# Side-chain substitutions in a minibinder against shikimate kinase

The starting design is a helical, 78-residue minibinder that sits against shikimate kinase from Desulfovibrionaceae, mainly through its first and fifth helices. All structures and outcomes here come from computational prediction, without experimental confirmation.

Target sequence: MQPHKNIYLIGPRACGKTSVGQALADRLGREFVDTDHAFVATAGMGIADYVLQYGWDAFRDREVEILQRESLAGGRVIGCGGGIVLRQENRTVLKKGITIYLKAAPEELARRLMADPLEAQRPSLTGKSLMDEVRDVLAQRAPLYEGCADSVVAGVDLDETVGMALHEIENLS

Starting binder sequence: MEELFFLLASGEISWNEFVREMFKEYYEEYGEYYGNEELYRRVESGDYSEELIQELLENEEFREYLHYVLKRYARLFF

A model of the two together, with the target as the first chain:
Amino acid sequence: MQPHKNIYLIGPRACGKTSVGQALADRLGREFVDTDHAFVATAGMGIADYVLQYGWDAFRDREVEILQRESLAGGRVIGCGGGIVLRQENRTVLKKGITIYLKAAPEELARRLMADPLEAQRPSLTGKSLMDEVRDVLAQRAPLYEGCADSVVAGVDLDETVGMALHEIENLS
Amino acid sequence: MEELFFLLASGEISWNEFVREMFKEYYEEYGEYYGNEELYRRVESGDYSEELIQELLENEEFREYLHYVLKRYARLFF
């Protein structure tokens, strides 16, 4: 039996990469890895702290190293940080596995972000709404998510999204 | 502020340029209360040195502001 390809979940913050990823891994009997959590564990500090201490490029370089390391074993479900698609090195890694874009409308992403107490305490420094910020990030990144994905999944809830992802994985395997 | 994160995340500006521009925004909101006029003048004069960037990041009030901004706003761009 050949080793299973990694399954990569991509999409913006709040698209469900962690929750869908864990549920998917449980259903497939595979290990789940979150690249942001792996980054924090490896660096010994949060991403914001890391950027403040070492800069933005250092964060992105380390993110590349983390994805490469976590991809070596194969057979994993890997929830990728929202910006993973920005670096070519990462996009090359994603092509070696099955990559699923967890797509959600900007309105739904904003709603999920507002449910997080930290995001709800966000000051209005420019008058720009969270909705506008989500739309701007998606405008930049959606072409990259679409270009990297073997399949796009847009479920209305966790159970539907996991079911759709399982179906796509079966078809792509 | 959002435009700066977008430009940083896309690679159109460097971390150092981002820090400089964030300091300008910080100064206009808060920096006069903390006596940061000399640092602001250096930023406006086009000082791009690593020494200035280090001084900005060592300024306790600005460092706390930037840390807060990174923790609260930058997550969308990570």

The binder's fifth helix runs past target Ala48, Val51 and Leu52 and the loop around Pro123, ending in Phe78, which lies among target Ile47, Trp56 and Phe59. Its first helix reaches target Trp56, Glu133 and Gln140. Each candidate is compared with the working design, the best so far.

## Tyr68Phe

Binder Tyr68 rests against target Pro123. Removing its hydroxyl is predicted to be neutral. Phenylalanine finds no lasting partner, and binder Arg72 loses target Gln121, suggesting that these contacts contribute little.

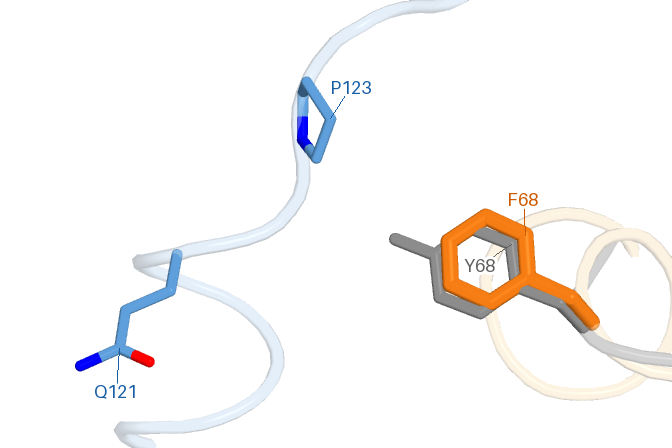
Tyr68Phe near target Gln121 and Pro123, with the old side chain gray, the new one orange and target residues blue. Here and below, any dashes link polar atoms that lie close in one sampled model; the text counts only contacts that most of the models share.

## Glu2Ala

Binder Glu2 touches target Lys128 and the like-charged Glu133. With alanine, predicted affinity is essentially unchanged. The methyl group only grazes target Thr126, so relief of repulsion may be offset by lost contact.

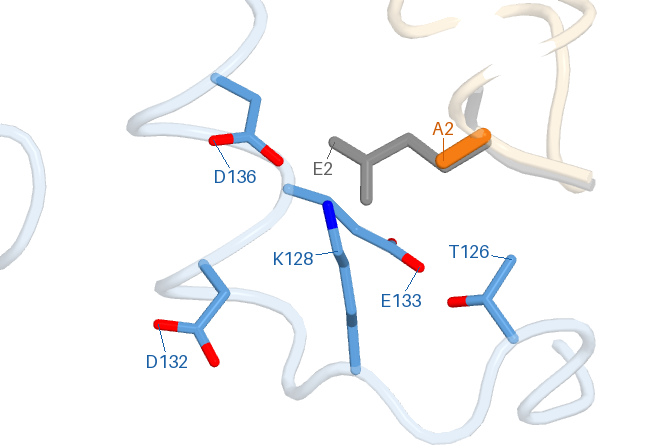
Glu2Ala with target Thr126, Lys128 and Glu133.

## Phe5Leu

Binder Phe5, in the first helix, has no persistent target contact. Leucine here is predicted to be beneficial and enters the working design. It also lacks a steady partner, but binder Ala9 now meets target Trp56. The smaller side chain may let the helix settle differently.

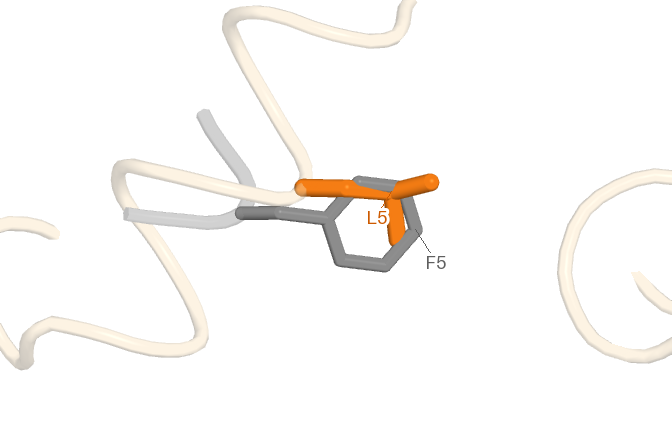
Phe5Leu, with no target residue close enough to draw.

## Ser10Arg

Binder Ser10 brushes target Gln140. Arginine leaves the modelled interaction about as strong as before. It lies more fully against Gln140, but binder Ala9 loses target Trp56, possibly cancelling any gain.

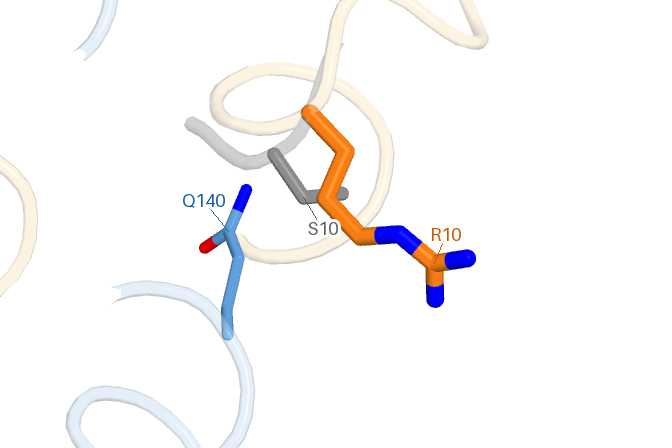
Ser10Arg beside target Gln140.

## Ala9Ile, Arg75Asp and Phe78Met

Binder Ala9 touches target Trp56, Arg75 forms a salt bridge with target Asp116, and Phe78 occupies the hydrophobic pocket around target Phe59. Predicted affinity falls with the three substitutions together.

Ile9 additionally reaches target Leu86, but Asp75 faces the like charges of target Asp116 and Glu119. Met78 loses target Ala48 and the hydrogen bond to Arg60. Repulsion and poorer pocket filling are both plausible causes, which this candidate cannot separate.

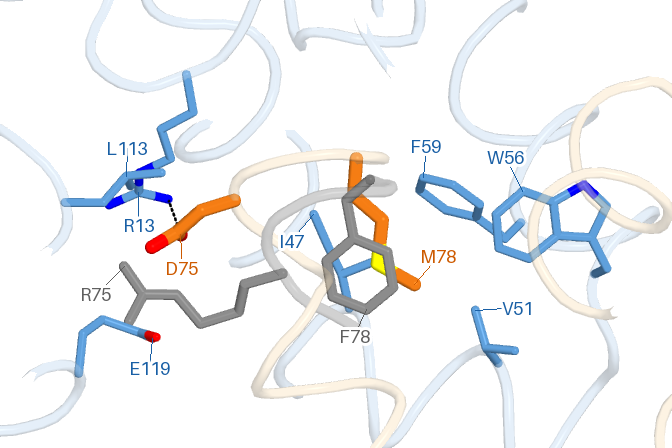
Phe78Met and Arg75Asp with target Arg13, Ile47, Trp56, Phe59 and Glu119.

## Leu66Phe, Arg72Met and Leu76Val

In the fifth helix, binder Leu66 contacts target Leu52, Arg72 skims the target loop around Gln121, and Leu76 meets target Glu133 and Val137. The combination is predicted to be deleterious. Phe66 retains Leu52 and Met72 lies along the loop, while Val76 makes only glancing contacts. Valine may be too short, although its effect is not isolated.

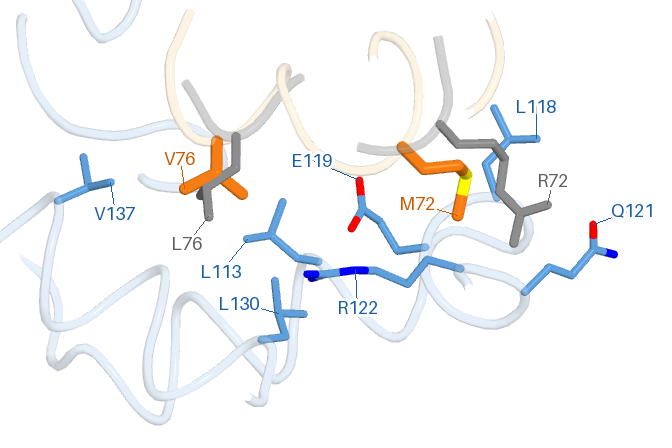
Leu76Val and Arg72Met with target Leu118, Gln121, Arg122 and Val137.

## Phe77His

Binder Phe77 lies against target Trp56 and Val137, with its backbone hydrogen-bonded to target Arg60 and Arg141. The modelled interaction gets stronger with histidine, which is carried forward. His77 gives up Val137 but keeps the other partners, and the backbone of binder Arg72 gains a hydrogen bond to target Arg122. A smaller, polar ring may suit these arginine-rich surroundings, though the contacts offer no clear explanation.

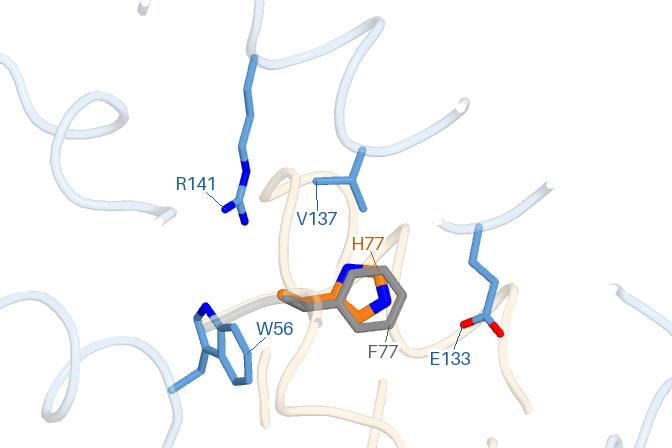
Phe77His among target Trp56, Val137 and Arg141.

## Glu2Met

Binder Glu2 now hydrogen-bonds to target Thr126 while remaining close to Glu133. Methionine is predicted to be neutral, and the working design keeps glutamate. Met2 touches both residues, perhaps shedding repulsion at the price of the hydrogen bond.

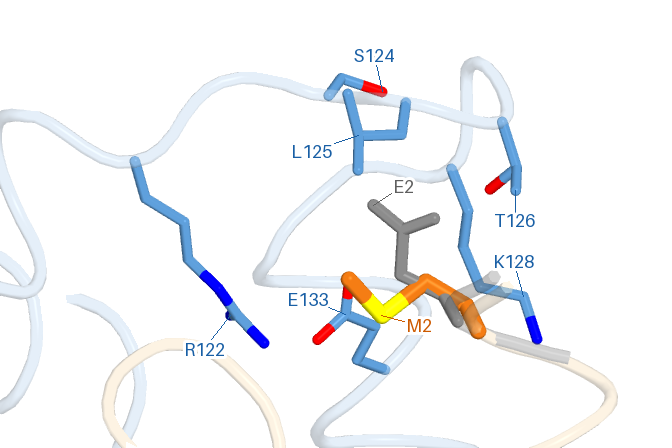
Glu2Met with target Thr126, Lys128 and Glu133.

## Leu70Asn

Binder Leu70 nestles among target Ala48, Val51 and Leu52. Predicted affinity falls sharply with asparagine, and the binder can no longer be placed reliably. A polar amide is probably costly to bury against this nonpolar patch, where it would lose water without finding good hydrogen-bond partners.

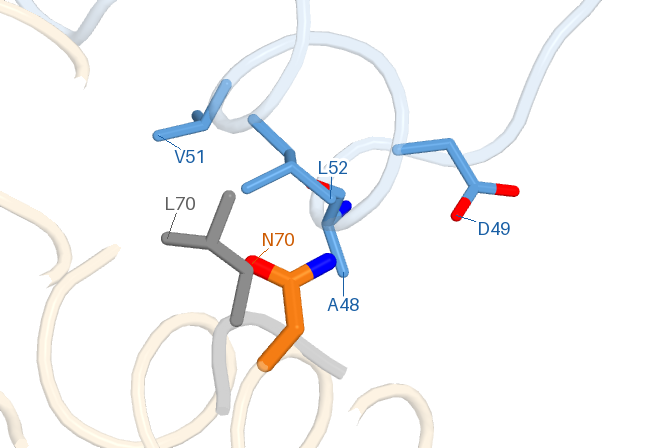
Leu70Asn facing target Ala48, Val51 and Leu52.

## Leu66Gln

Binder Leu66, one helical turn from Leu70, covers target Leu52. Glutamine makes the modelled interaction much weaker. It still reaches Leu52, but binder Arg63 loses that residue and Lys71 loses target Ala48. A polar group here seems to loosen the helix's hold on the patch.

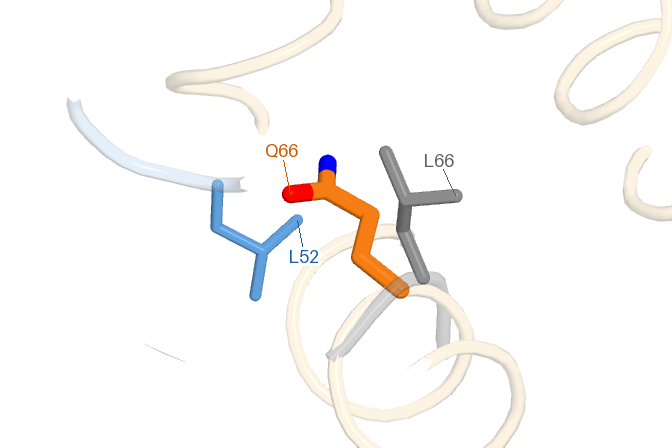
Leu66Gln beside target Leu52.

## Tyr73Asp

Binder Tyr73 lies along target Arg122, Pro123 and Leu125, hydrogen-bonding to the Pro123 backbone. Predicted affinity holds roughly steady with aspartate, which is not retained. A new salt bridge to Arg122 apparently compensates for the ring's lost contacts.

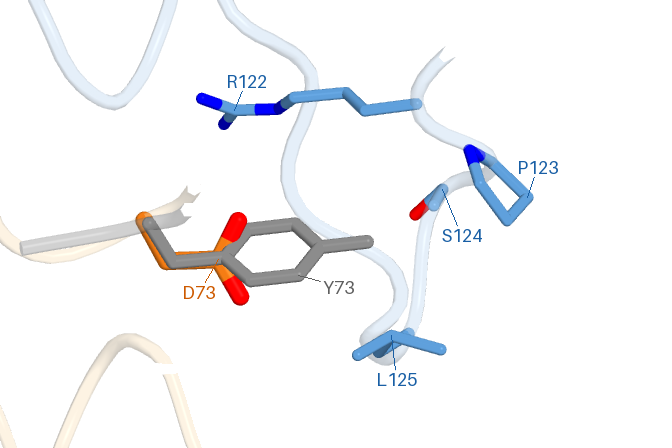
Tyr73Asp with target Arg122, Pro123 and Leu125.

## Leu8Arg, Arg72Gln and Leu76Lys

Binder Leu8 touches target Trp56, Arg72 hydrogen-bonds with target Gln121 and Arg122, and Leu76 meets target Glu133, Val134 and Val137. Together the substitutions are predicted to be strongly deleterious, and no dependable binding arrangement emerges. Placing charges at two largely hydrophobic contacts is a likely cause, but no single substitution can be blamed.

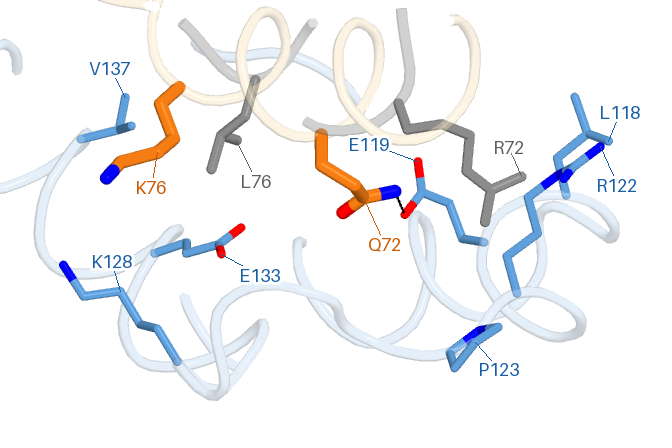
Leu76Lys and Arg72Gln with target Arg122, Glu133 and Val137.

## Leu76Phe

Binder Leu76, beside target Glu133, Val134 and Val137, is here changed alone. With phenylalanine, predicted affinity falls. The ring keeps both valines, leaves Glu133 and extends to target Pro12, Arg13 and Leu113, while binder Arg72 loses its hydrogen bond to target Arg122. More contact need not mean a better fit: the extra bulk may displace the end of the helix.

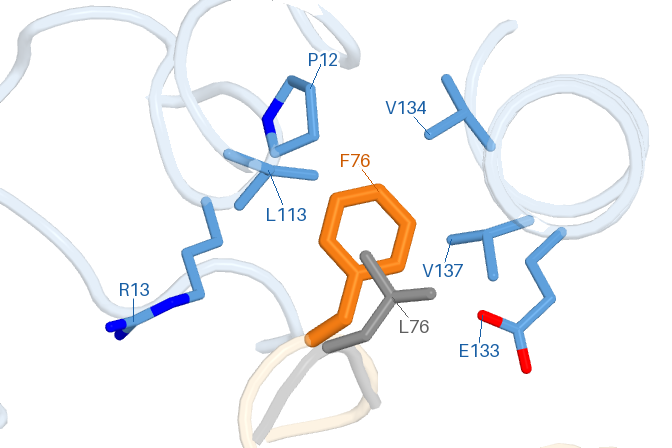
Leu76Phe among target Pro12, Arg13, Leu113, Val134 and Val137.

## Leu8Ile, Ala9Asp and His77Phe

Binder Leu8, Ala9 and His77 all touch target Trp56, and the His77 backbone bonds to target Arg60 and Arg141. This set is predicted to be beneficial, and all three substitutions join the working design.

Ile8 keeps Trp56, the restored Phe77 regains target Val137, and binder Leu5 now reaches Trp56. Asp9 forms salt bridges with Arg60 and Arg141. This charge pairing is an attractive explanation, since histidine was earlier favored over phenylalanine at position 77, but the contributions remain unseparated.

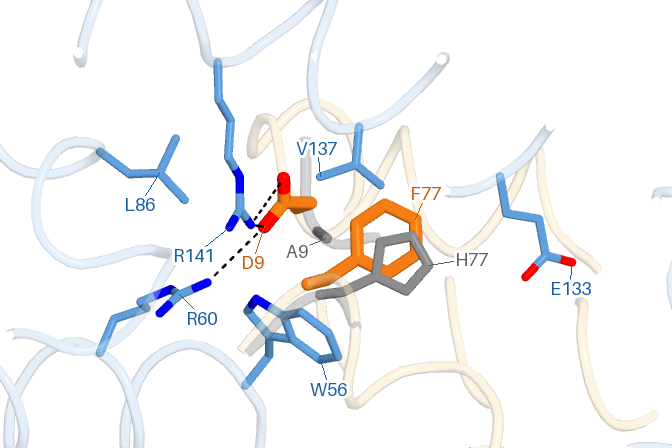
His77Phe and Ala9Asp with target Trp56, Arg60, Val137 and Arg141.

## Tyr68Asn

Binder Tyr68 still rests on target Pro123. Asparagine has no appreciable effect on predicted affinity and is set aside. Like phenylalanine before it, it makes no persistent contact, again suggesting that the Pro123 contact is dispensable.

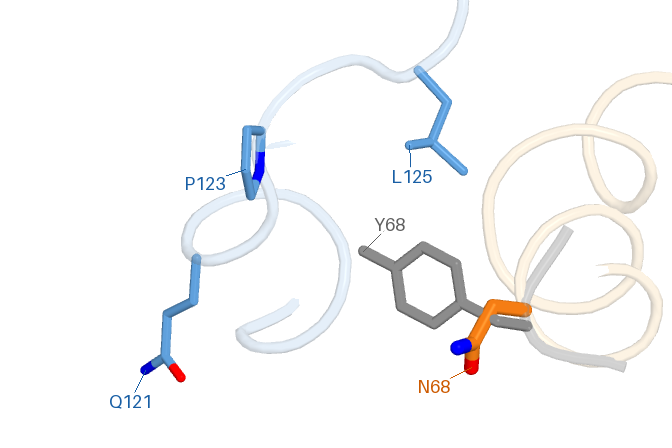
Tyr68Asn near target Gln121, Pro123 and Leu125.

## Glu2Met with Ile8, Asp9 and Phe77 in place

Binder Glu2 now forms a salt bridge with target Lys128 but lies near both Glu133 and Asp136, and no longer hydrogen-bonds to Thr126. This time methionine strengthens the modelled interaction and is kept.

Met2 rests against target Thr126 and Glu133. Binder Tyr65 gains target Leu125, Tyr68 gains Arg122, and Arg72 pairs with Glu119, while Tyr73 releases Arg122 and Pro123. Glutamate may have become more costly beside the additional acidic neighbor, which would explain why the same substitution was previously predicted to be neutral.

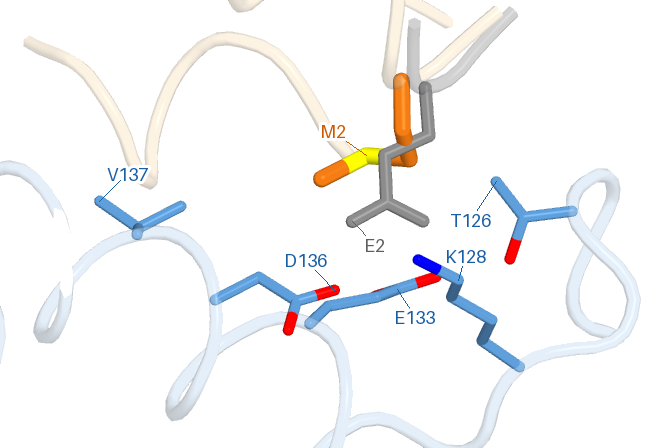
Glu2Met with target Thr126, Lys128, Glu133 and Asp136.

## The resulting design

The best design overall carries Glu2Met, Phe5Leu, Leu8Ile and Ala9Asp, with position 77 back at phenylalanine. Its interface is confidently modelled, and its predicted affinity is far above that of the starting design.

Final binder sequence: MMELLFLIDSGEISWNEFVREMFKEYYEEYGEYYGNEELYRRVESGDYSEELIQELLENEEFREYLHYVLKRYARLFF

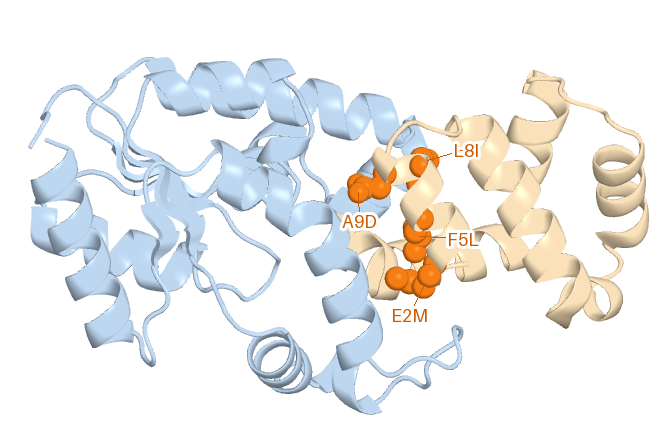
The final complex, with the target pale blue, the binder pale orange and side chains that differ from the start as orange spheres.

## What the target wants from a binder

The predictions most clearly favor hydrophobic side chains at binder positions 66 and 70, covering the target's Ala48, Val51 and Leu52 patch. A polar amide at either position carries a large predicted penalty. Against target Glu133 and Val137, binder position 76 does best with leucine: phenylalanine is disfavored alone, as are combinations containing valine or lysine.

Combined substitutions give more tentative support to aliphatic Ile8 against target Trp56, aromatic Phe78 in the pocket around target Phe59, acidic Asp9 facing target Arg60 and Arg141, and basic Arg75 facing target Asp116 and Glu119. Charge at binder position 8 and an acid at 75 are probably best avoided.

Binder position 5 favors leucine over phenylalanine. Position 77 accommodates either ring tested, with its backbone bonded to the target arginines, and methionine is favored at position 2 once the neighboring substitutions are present. Positions 10, 68 and 73 tolerate the alternatives tried, with little predicted gain or loss.